Student: The target is an alcohol dehydrogenase from Micrococcales, possibly just one domain: MRRCSRTACAAEAVATLTYDYADSMAVLGPLAFTREPHSYDLCARHAERTSAPRGWQIIRHVTLGEVGFTA
The starting binder is an antibody Fv: VH: EVQLVQSGAEVKKPGSSVKVSCKASGGTFSKTIISWVRQAPGQGLEWMGVIILELGTTNYAQKFQGRVTITADESTSTAYMELSSLRSEDTAVYYCARGGDNPDSPSGFLYWGQGTLVTVSS VL: NFMLTQPHSVSESPGKTVTISCTRSSGSIGIQFVQWYQQRPGSAPTTVIYDDDYRHSGVPDRFSGSIDSSSNSASLTISGLKTEDEADYYCQSHDPSTYELVFGGGTKLTVL

Predicted starting complex, target first:
């Protein structure tokens, strides 16, 4: 079972956050098939409350399944 | 275990600058988020700004915009906060604080440095 | 651009339970996570609760955090009060539109 990356979170991961450094984008999408550098698995609760720092954009991919995103 | 150790107390004259260091050990420095928070005598906590090392970016509180600079040296695992044009009301204890290795926005802190007293007097 | 409002002080007897409130002035309290920090006199702050209700490592289970959407507030609850719990307590959240962190004004807890 893939777990949320947030410290001490035991919830099941439902989404993957990936940083795109070239475009300064934080991309939150469906749980990725493979692990990538600069990507982090998140549960629904932590995925919903992800924000990006100043100068970065957060891109919330509209899910093909039930992942609890809000745009 | 994550530890944050700050440089020693400083006494400064008005109009000068101060640069406080924060050496991190434990965790992965390149994936951390280091914020600086100050506390004037008898007052509450006041956020000054953040460096997000994995993303290579900083963000400063509007109150300190133009006077604060936050930097880091990955080779020594040390973050720095420099505050310029010091005034007497800048007398405070300055803390560095760190989130986990989570790359989320700078939403909160798990670890705190011991604090650095900066006294600004003539 | 919002404020977090805490009572200036609270007091309670050893062994009892106290709740410290943290009310968000605009936007939903649930829009971003709330943290709680403890600061004993003369010491640096330490983290007690993060992400609304997670205890930081080493924090006793008599400390708990909660969110009340109806009052738009977060609460820190300390049961079985001990004299070492006497400290200042700060809530904190952030503003996702300005990327600034916001602290509450702090609550002085006295254990009598």
């Amino acid at each position: 079972m893939r777990r949320c990356s947030r410290t001490a979170c035991a919830a099941e991961a439902v989404a993957t956050l990936t940083y795109d450094y070239a475009d300064s984008m934080a991309v939150l999408g469906p749980l990725a098939f493979t692990r990538e550098p600069h990507s982090y698995d998140l549960c629904a609760r932590h995925a919903e409350r992800t924000s990006a720092p100043r100068g970065w954009q957060i891109i919330r991919h509209v899910t093909l399944g039930e992942v609890g995103f809000t745009a | 275990e994550v530890q944050l150790v700050q440089s020693g107390a400083e006494v400064k004259k008005p109009g000068s600058s101060v640069k406080v260091s924060c050496k991190a050990s434990g965790g992965t420095f390149s994936k951390t988020i280091i914020s600086w928070v100050r506390q004037a005598p008898g007052q509450g906590l006041e956020w000054m700004g953040v460096i997000i090392l994995e993303l290579g970016t900083t963000n400063y509180a509007q109150k300190f915009q133009g006077r604060v600079t936050i930097t880091a040296d990955e080779s020594t695992s040390t973050a720095y906060m420099e505050l310029s044009s010091l005034r007497s009301e800048d007398t405070a204890v300055y803390y560095c604080a760190r989130g986990g290795d989570n790359p989320d926005s700078p939403s909160g802190f798990l670890y705190w440095g011991q604090g650095t007293l900066v006294t600004v007097s003539s | 651009n919002f404020m977090l409002t805490q009572p200036h002080s609270v007091s309670e007897s050893p062994g009892k339970t106290v709740t410290i409130s943290c009310t968000r002035s605009s936007g939903s309290i649930g829009i971003q996570f709330v943290q709680w920090y403890q600061q004993r006199p003369g010491s640096a702050p330490t983290t007690v609760i993060y992400d609304d209700d997670y205890r930081h490592s080493g924090v006793p289970d008599r400390f708990s955090g909660s969110i009340d959407s109806s009052s738009n507030s977060a609460s820190l609850t300390i049961s079985g009060l001990k004299t070492e719990d006497e400290a200042d307590y700060y809530c904190q959240s952030h503003d996702p539109s300005t990327y600034e962190l916001v602290f509450g004004g702090g609550t002085k807890l006295t254990v009598l």
How does it sit?

Tutor: Every structure and binding outcome here is a prediction, with nothing measured. H: and L: mark the binder's heavy and light chains, target residues have no prefix, and numbering runs sequentially along each chain.

CDR-H2 lies against Tyr19, Tyr21, Pro53 and Trp56, while CDR-H3 reaches Arg6, Thr7 and Tyr40. CDR-L1 and CDR-L2 face a helix bearing Arg45, His46 and Arg49, and CDR-L3 meets Pro53 and Arg54.

Student: H:Glu54 hydrogen-bonds to His38 and Tyr40. What does H:Glu54Arg do?

Tutor: Predicted binding is essentially unchanged. Arginine keeps the Tyr40 bond and trades His38 for contacts with Tyr19 and Tyr21, so charge seems unimportant here. Only improvements are carried forward, so glutamate stays.

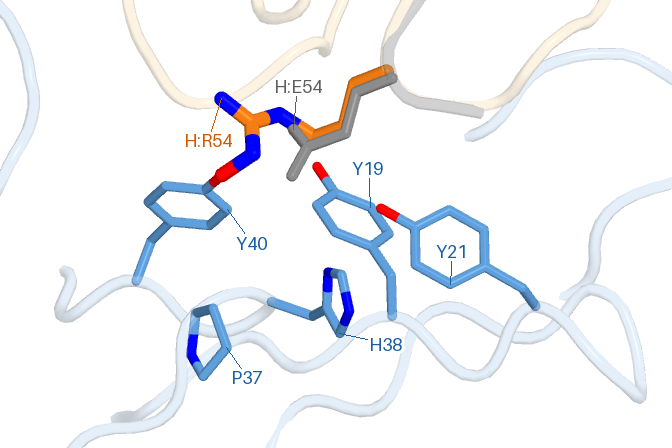
H:Glu54Arg is shown near Tyr19, Tyr21, His38 and Tyr40, with the old side chain gray, the new one orange and target residues blue. Throughout, dashed lines are the polar contacts of just the one model drawn; the text goes by what most predictions agree on, which may be fewer bonds.

Student: H:Leu55 nestles among Tyr19, Tyr21, Pro53 and Trp56. What about H:Leu55Trp?

Tutor: That is expected to hurt badly. The mutant cannot be placed reliably, so its contacts are unknown, but tryptophan is probably too bulky for the space leucine fills.

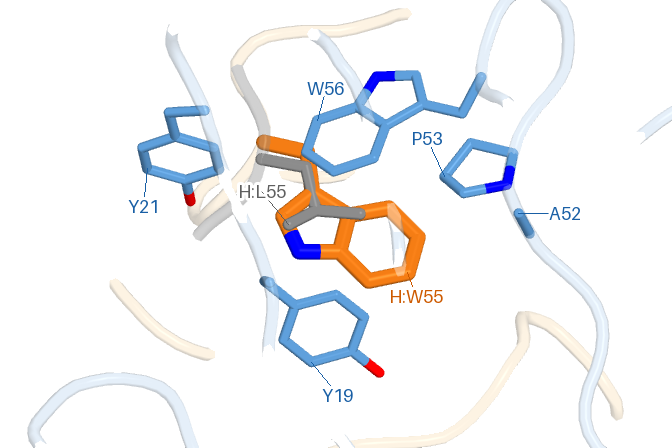
H:Leu55Trp is shown with Tyr19, Tyr21, Pro53 and Trp56.

Student: And L:Tyr99Ile, where the tyrosine rests against Pro53 and Arg54?

Tutor: It comes out behind in the prediction, with no dependable binding geometry. A flat ring may cover proline better than a short, branched side chain can.

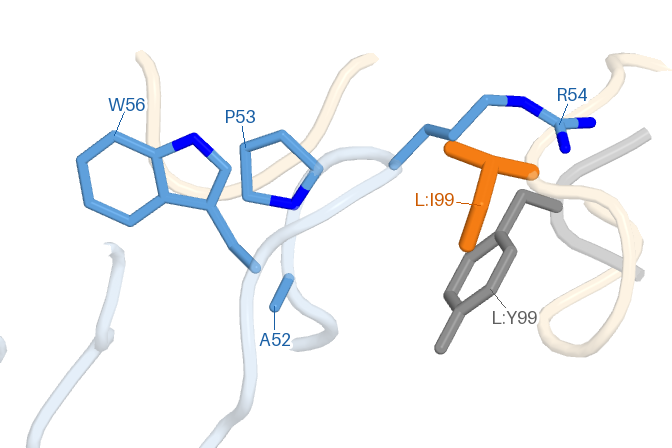
L:Tyr99Ile appears beside Pro53 and Arg54.

Student: H:Leu110 touches Thr7. How does H:Leu110Tyr fare?

Tutor: The prediction puts it about level. Tyrosine still touches Thr7. Elsewhere, H:Asp104 gains a salt bridge to Arg6 while L:Tyr50 loses its hydrogen bond to Thr7, so gains and losses may cancel.

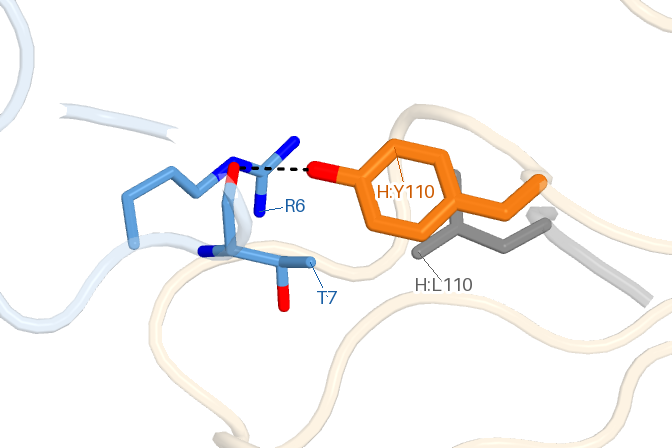
H:Leu110Tyr is drawn with Arg6 and Thr7.

Student: Back at the glutamate that bonds to His38 and Tyr40, what about H:Glu54Asn?

Tutor: Predicted binding hardly moves. Both bonds go, and the asparagine's backbone bonds to Tyr21. Together with the arginine mutant, this suggests the glutamate's bonds add little.

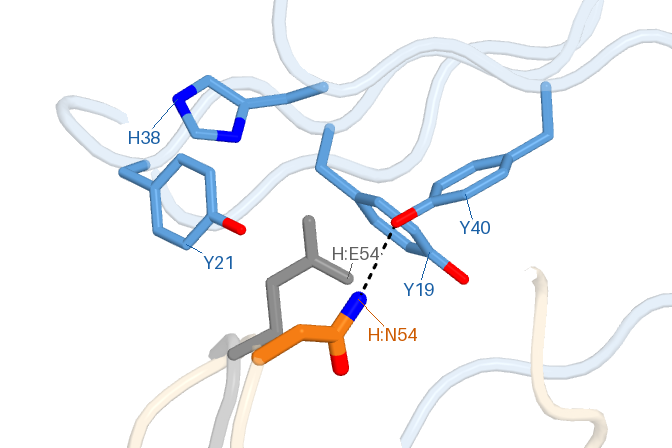
H:Glu54Asn is shown near Tyr21, His38 and Tyr40.

Student: H:Asn59 lies against Arg54. What happens with H:Asn59His?

Tutor: Predicted binding is reduced. The ring may fit poorly beside Arg54, though the mutant's placement is too uncertain to confirm that.

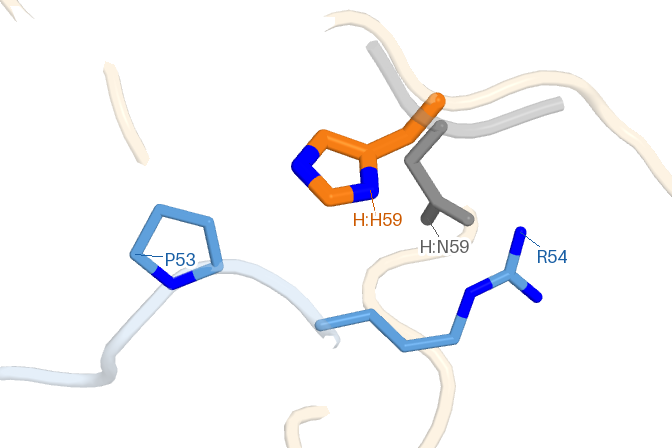
H:Asn59His appears with Pro53 and Arg54.

Student: H:Asp104 only grazes Arg6, Leu17, Tyr19 and Thr50. And H:Asp104Lys?

Tutor: It is expected to make little difference. Lysine leans on Tyr19 and Tyr40 and bonds to Tyr19 through its backbone, but H:Glu54 and H:Pro103 each lose a contact with Tyr40. It looks like an even trade.

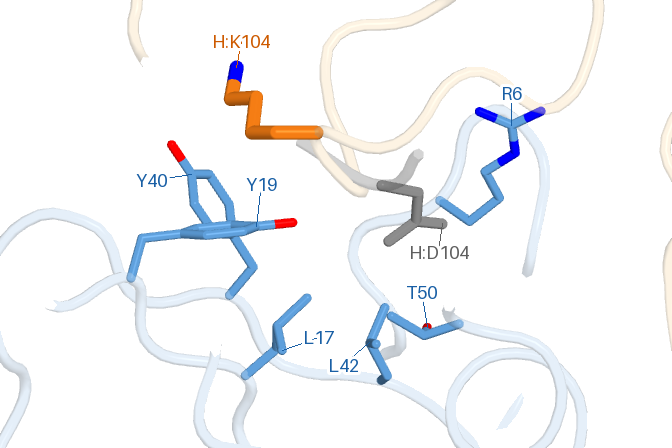
H:Asp104Lys is drawn among Arg6, Leu17, Tyr19 and Tyr40.

Student: L:Asp52 forms salt bridges with Arg45 and Arg49. What does L:Asp52Ser do?

Tutor: This change is expected to hurt. Serine makes neither bridge and scarcely reaches Arg45. The positively charged helix probably needs a negative partner here.

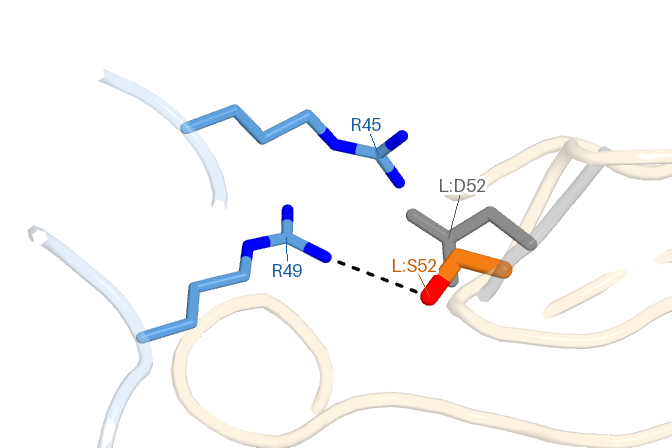
L:Asp52Ser is shown with Arg45 and Arg49.

Student: The backbone of L:Gly30 hydrogen-bonds to Arg49. What about L:Gly30Ser?

Tutor: It comes out ahead in the prediction and becomes the best design so far. Serine only brushes Arg49, and L:Tyr99 loses touch with Arg54, so the contacts don't explain the gain.

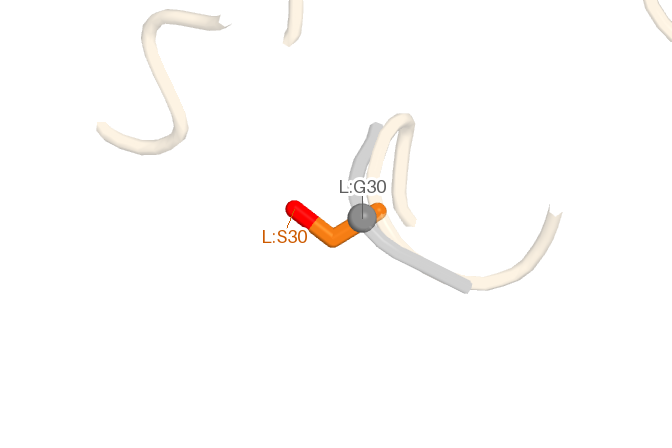
L:Gly30Ser is shown with no target residue near enough to draw.

Student: H:Pro106 has no consistent contact with the target. What if H:Pro106Tyr is added?

Tutor: Predicted binding is improved, and the change is kept. Tyrosine hydrogen-bonds to Ser51 and the backbone of Ala52, and rests on Pro53. L:His94 loses a bond to Ser51, while H:Asn102 gains one to Ser5. The likely advantage is reach, with a ring and a hydroxyl engaging a loop that proline missed.

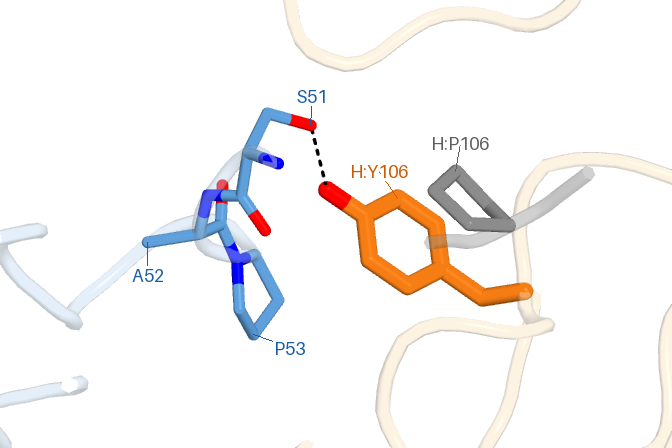
H:Pro106Tyr appears beside Ser51, Ala52 and Pro53.

Student: In this design, the backbone of L:Ser30 bonds to Arg49. What does reverting it with L:Ser30Gly do?

Tutor: Predicted binding is about unchanged, so serine stays. Glycine makes only faint contact with Arg49. Serine's earlier advantage may depend on the rest of the design.

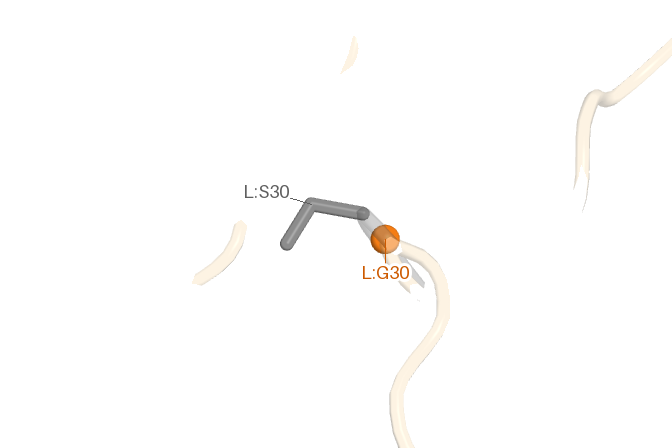
L:Ser30Gly is shown with no target residue in drawing range.

Student: H:Ser105 just skims Arg6. How does H:Ser105Asp fare?

Tutor: It is expected to help, and joins the best design so far. Aspartate lies against Arg6 and forms a salt bridge with it. That charge pairing apparently outweighs hydrogen bonds lost elsewhere, to His38, Arg6 and Thr7.

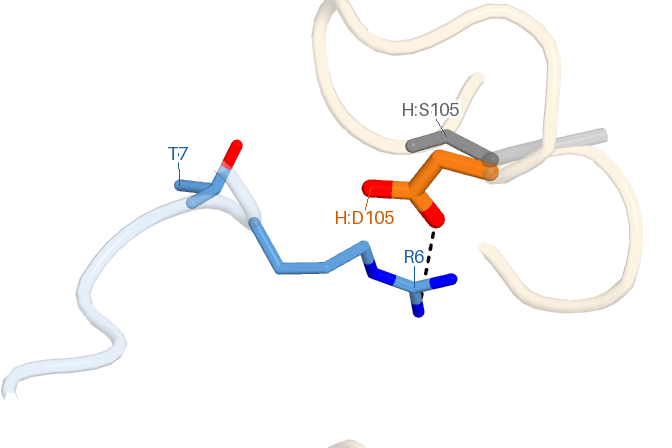
H:Ser105Asp is drawn with Arg6 and Thr7.

Student: H:Asn59 now hydrogen-bonds to Arg54 as well as touching it. What about H:Asn59Lys?

Tutor: It falls far behind in the prediction. Lysine still touches Arg54, but loses the bond and brings two positive charges together. Repulsion probably contributes, and the histidine mutant suggests that size matters too.

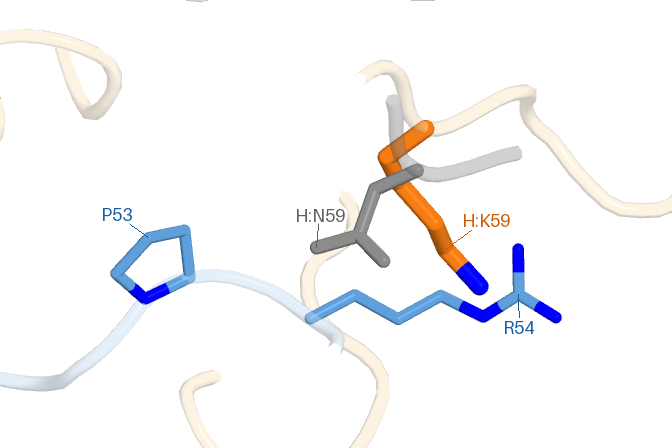
H:Asn59Lys is shown beside Pro53 and Arg54.

Student: H:Asn102 bonds to Ser5 and sits against Ser5, Arg6 and Tyr40. And H:Asn102Leu?

Tutor: Predicted binding is reduced. Leucine touches the same residues, but its side chain cannot hydrogen-bond. The Ser5 bond therefore seems valuable, and new contacts from L:Tyr54 don't make up the difference.

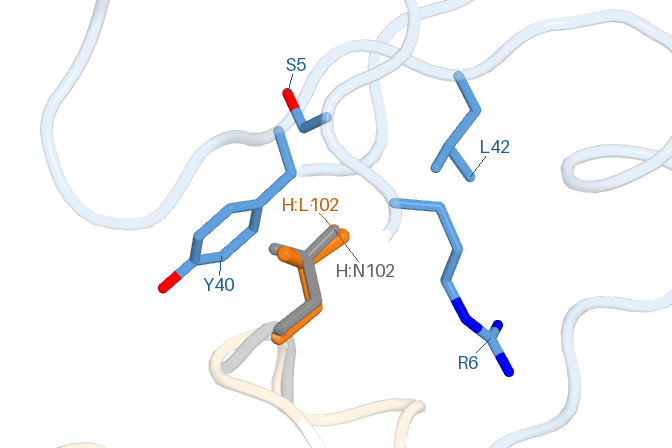
H:Asn102Leu appears among Ser5, Arg6 and Tyr40.

Student: L:Asp51 makes a salt bridge with Arg6 and bonds to His46 and, through its backbone, Arg45. What does L:Asp51Pro do?

Tutor: It is expected to hurt severely. Only a glancing contact with His46 remains. Proline lacks both the charge and a backbone NH, and may distort the loop, so the causes can't be separated.

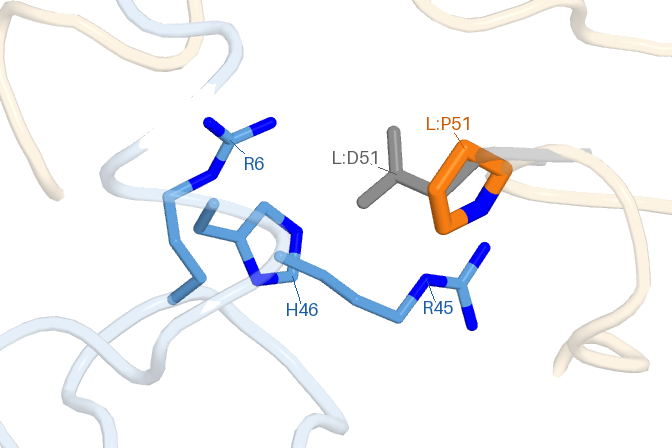
L:Asp51Pro is drawn with Arg6, Arg45 and His46.

Student: What about L:Ser30Lys, at the serine whose backbone bonds to Arg49?

Tutor: The prediction is roughly a tie, and serine is retained. Lysine hardly meets Arg49, so it may point into solvent, where its charge would matter little.

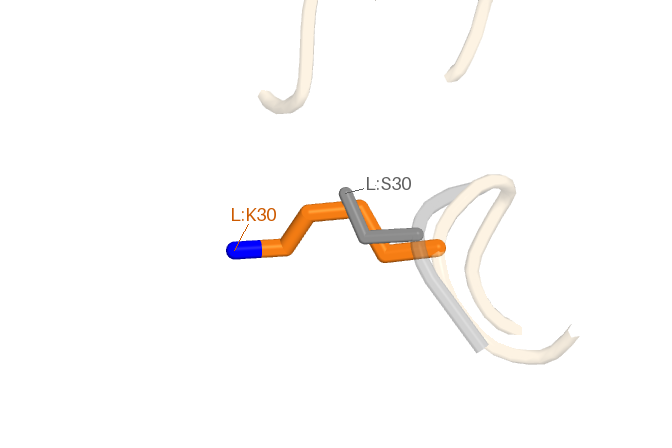
L:Ser30Lys is shown with no target residue close enough to include.

Student: Which design is best overall?

Tutor: The one carrying L:Gly30Ser/H:Pro106Tyr/H:Ser105Asp: VH: EVQLVQSGAEVKKPGSSVKVSCKASGGTFSKTIISWVRQAPGQGLEWMGVIILELGTTNYAQKFQGRVTITADESTSTAYMELSSLRSEDTAVYYCARGGDNPDDYSGFLYWGQGTLVTVSS VL: NFMLTQPHSVSESPGKTVTISCTRSSGSISIQFVQWYQQRPGSAPTTVIYDDDYRHSGVPDRFSGSIDSSSNSASLTISGLKTEDEADYYCQSHDPSTYELVFGGGTKLTVL
Its predicted binding is greatly improved over the start, with moderate confidence in the modelled interface.

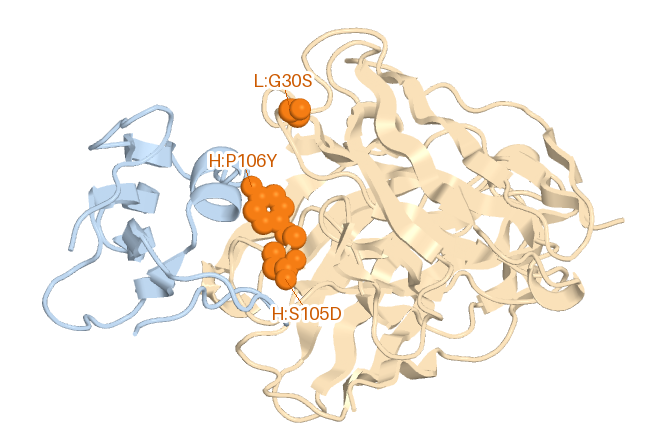
The final complex is shown with the target pale blue, the binder pale orange and the side chains that differ from the start as orange spheres.

Student: So what does this target want from a binder?

Tutor: The predictions favor acidic side chains facing Arg6 and the helix: H:Asp105 and L:Asp51 at Arg6, and L:Asp52 near Arg45 and Arg49. Around Pro53 they favor well-fitted packing, with leucine at H:55 and tyrosines at H:106 and L:99. Compact hydrogen-bonding asparagines suit H:59 beside Arg54 and H:102 beside Ser5.

H:54, H:104 and H:110 tolerate the changes tried, as does L:30 in the later designs. The predictions argue against extra bulk at H:55, a larger or positive residue at H:59, leucine at H:102, losing the ring at L:99, and replacing the aspartates at L:51 and L:52.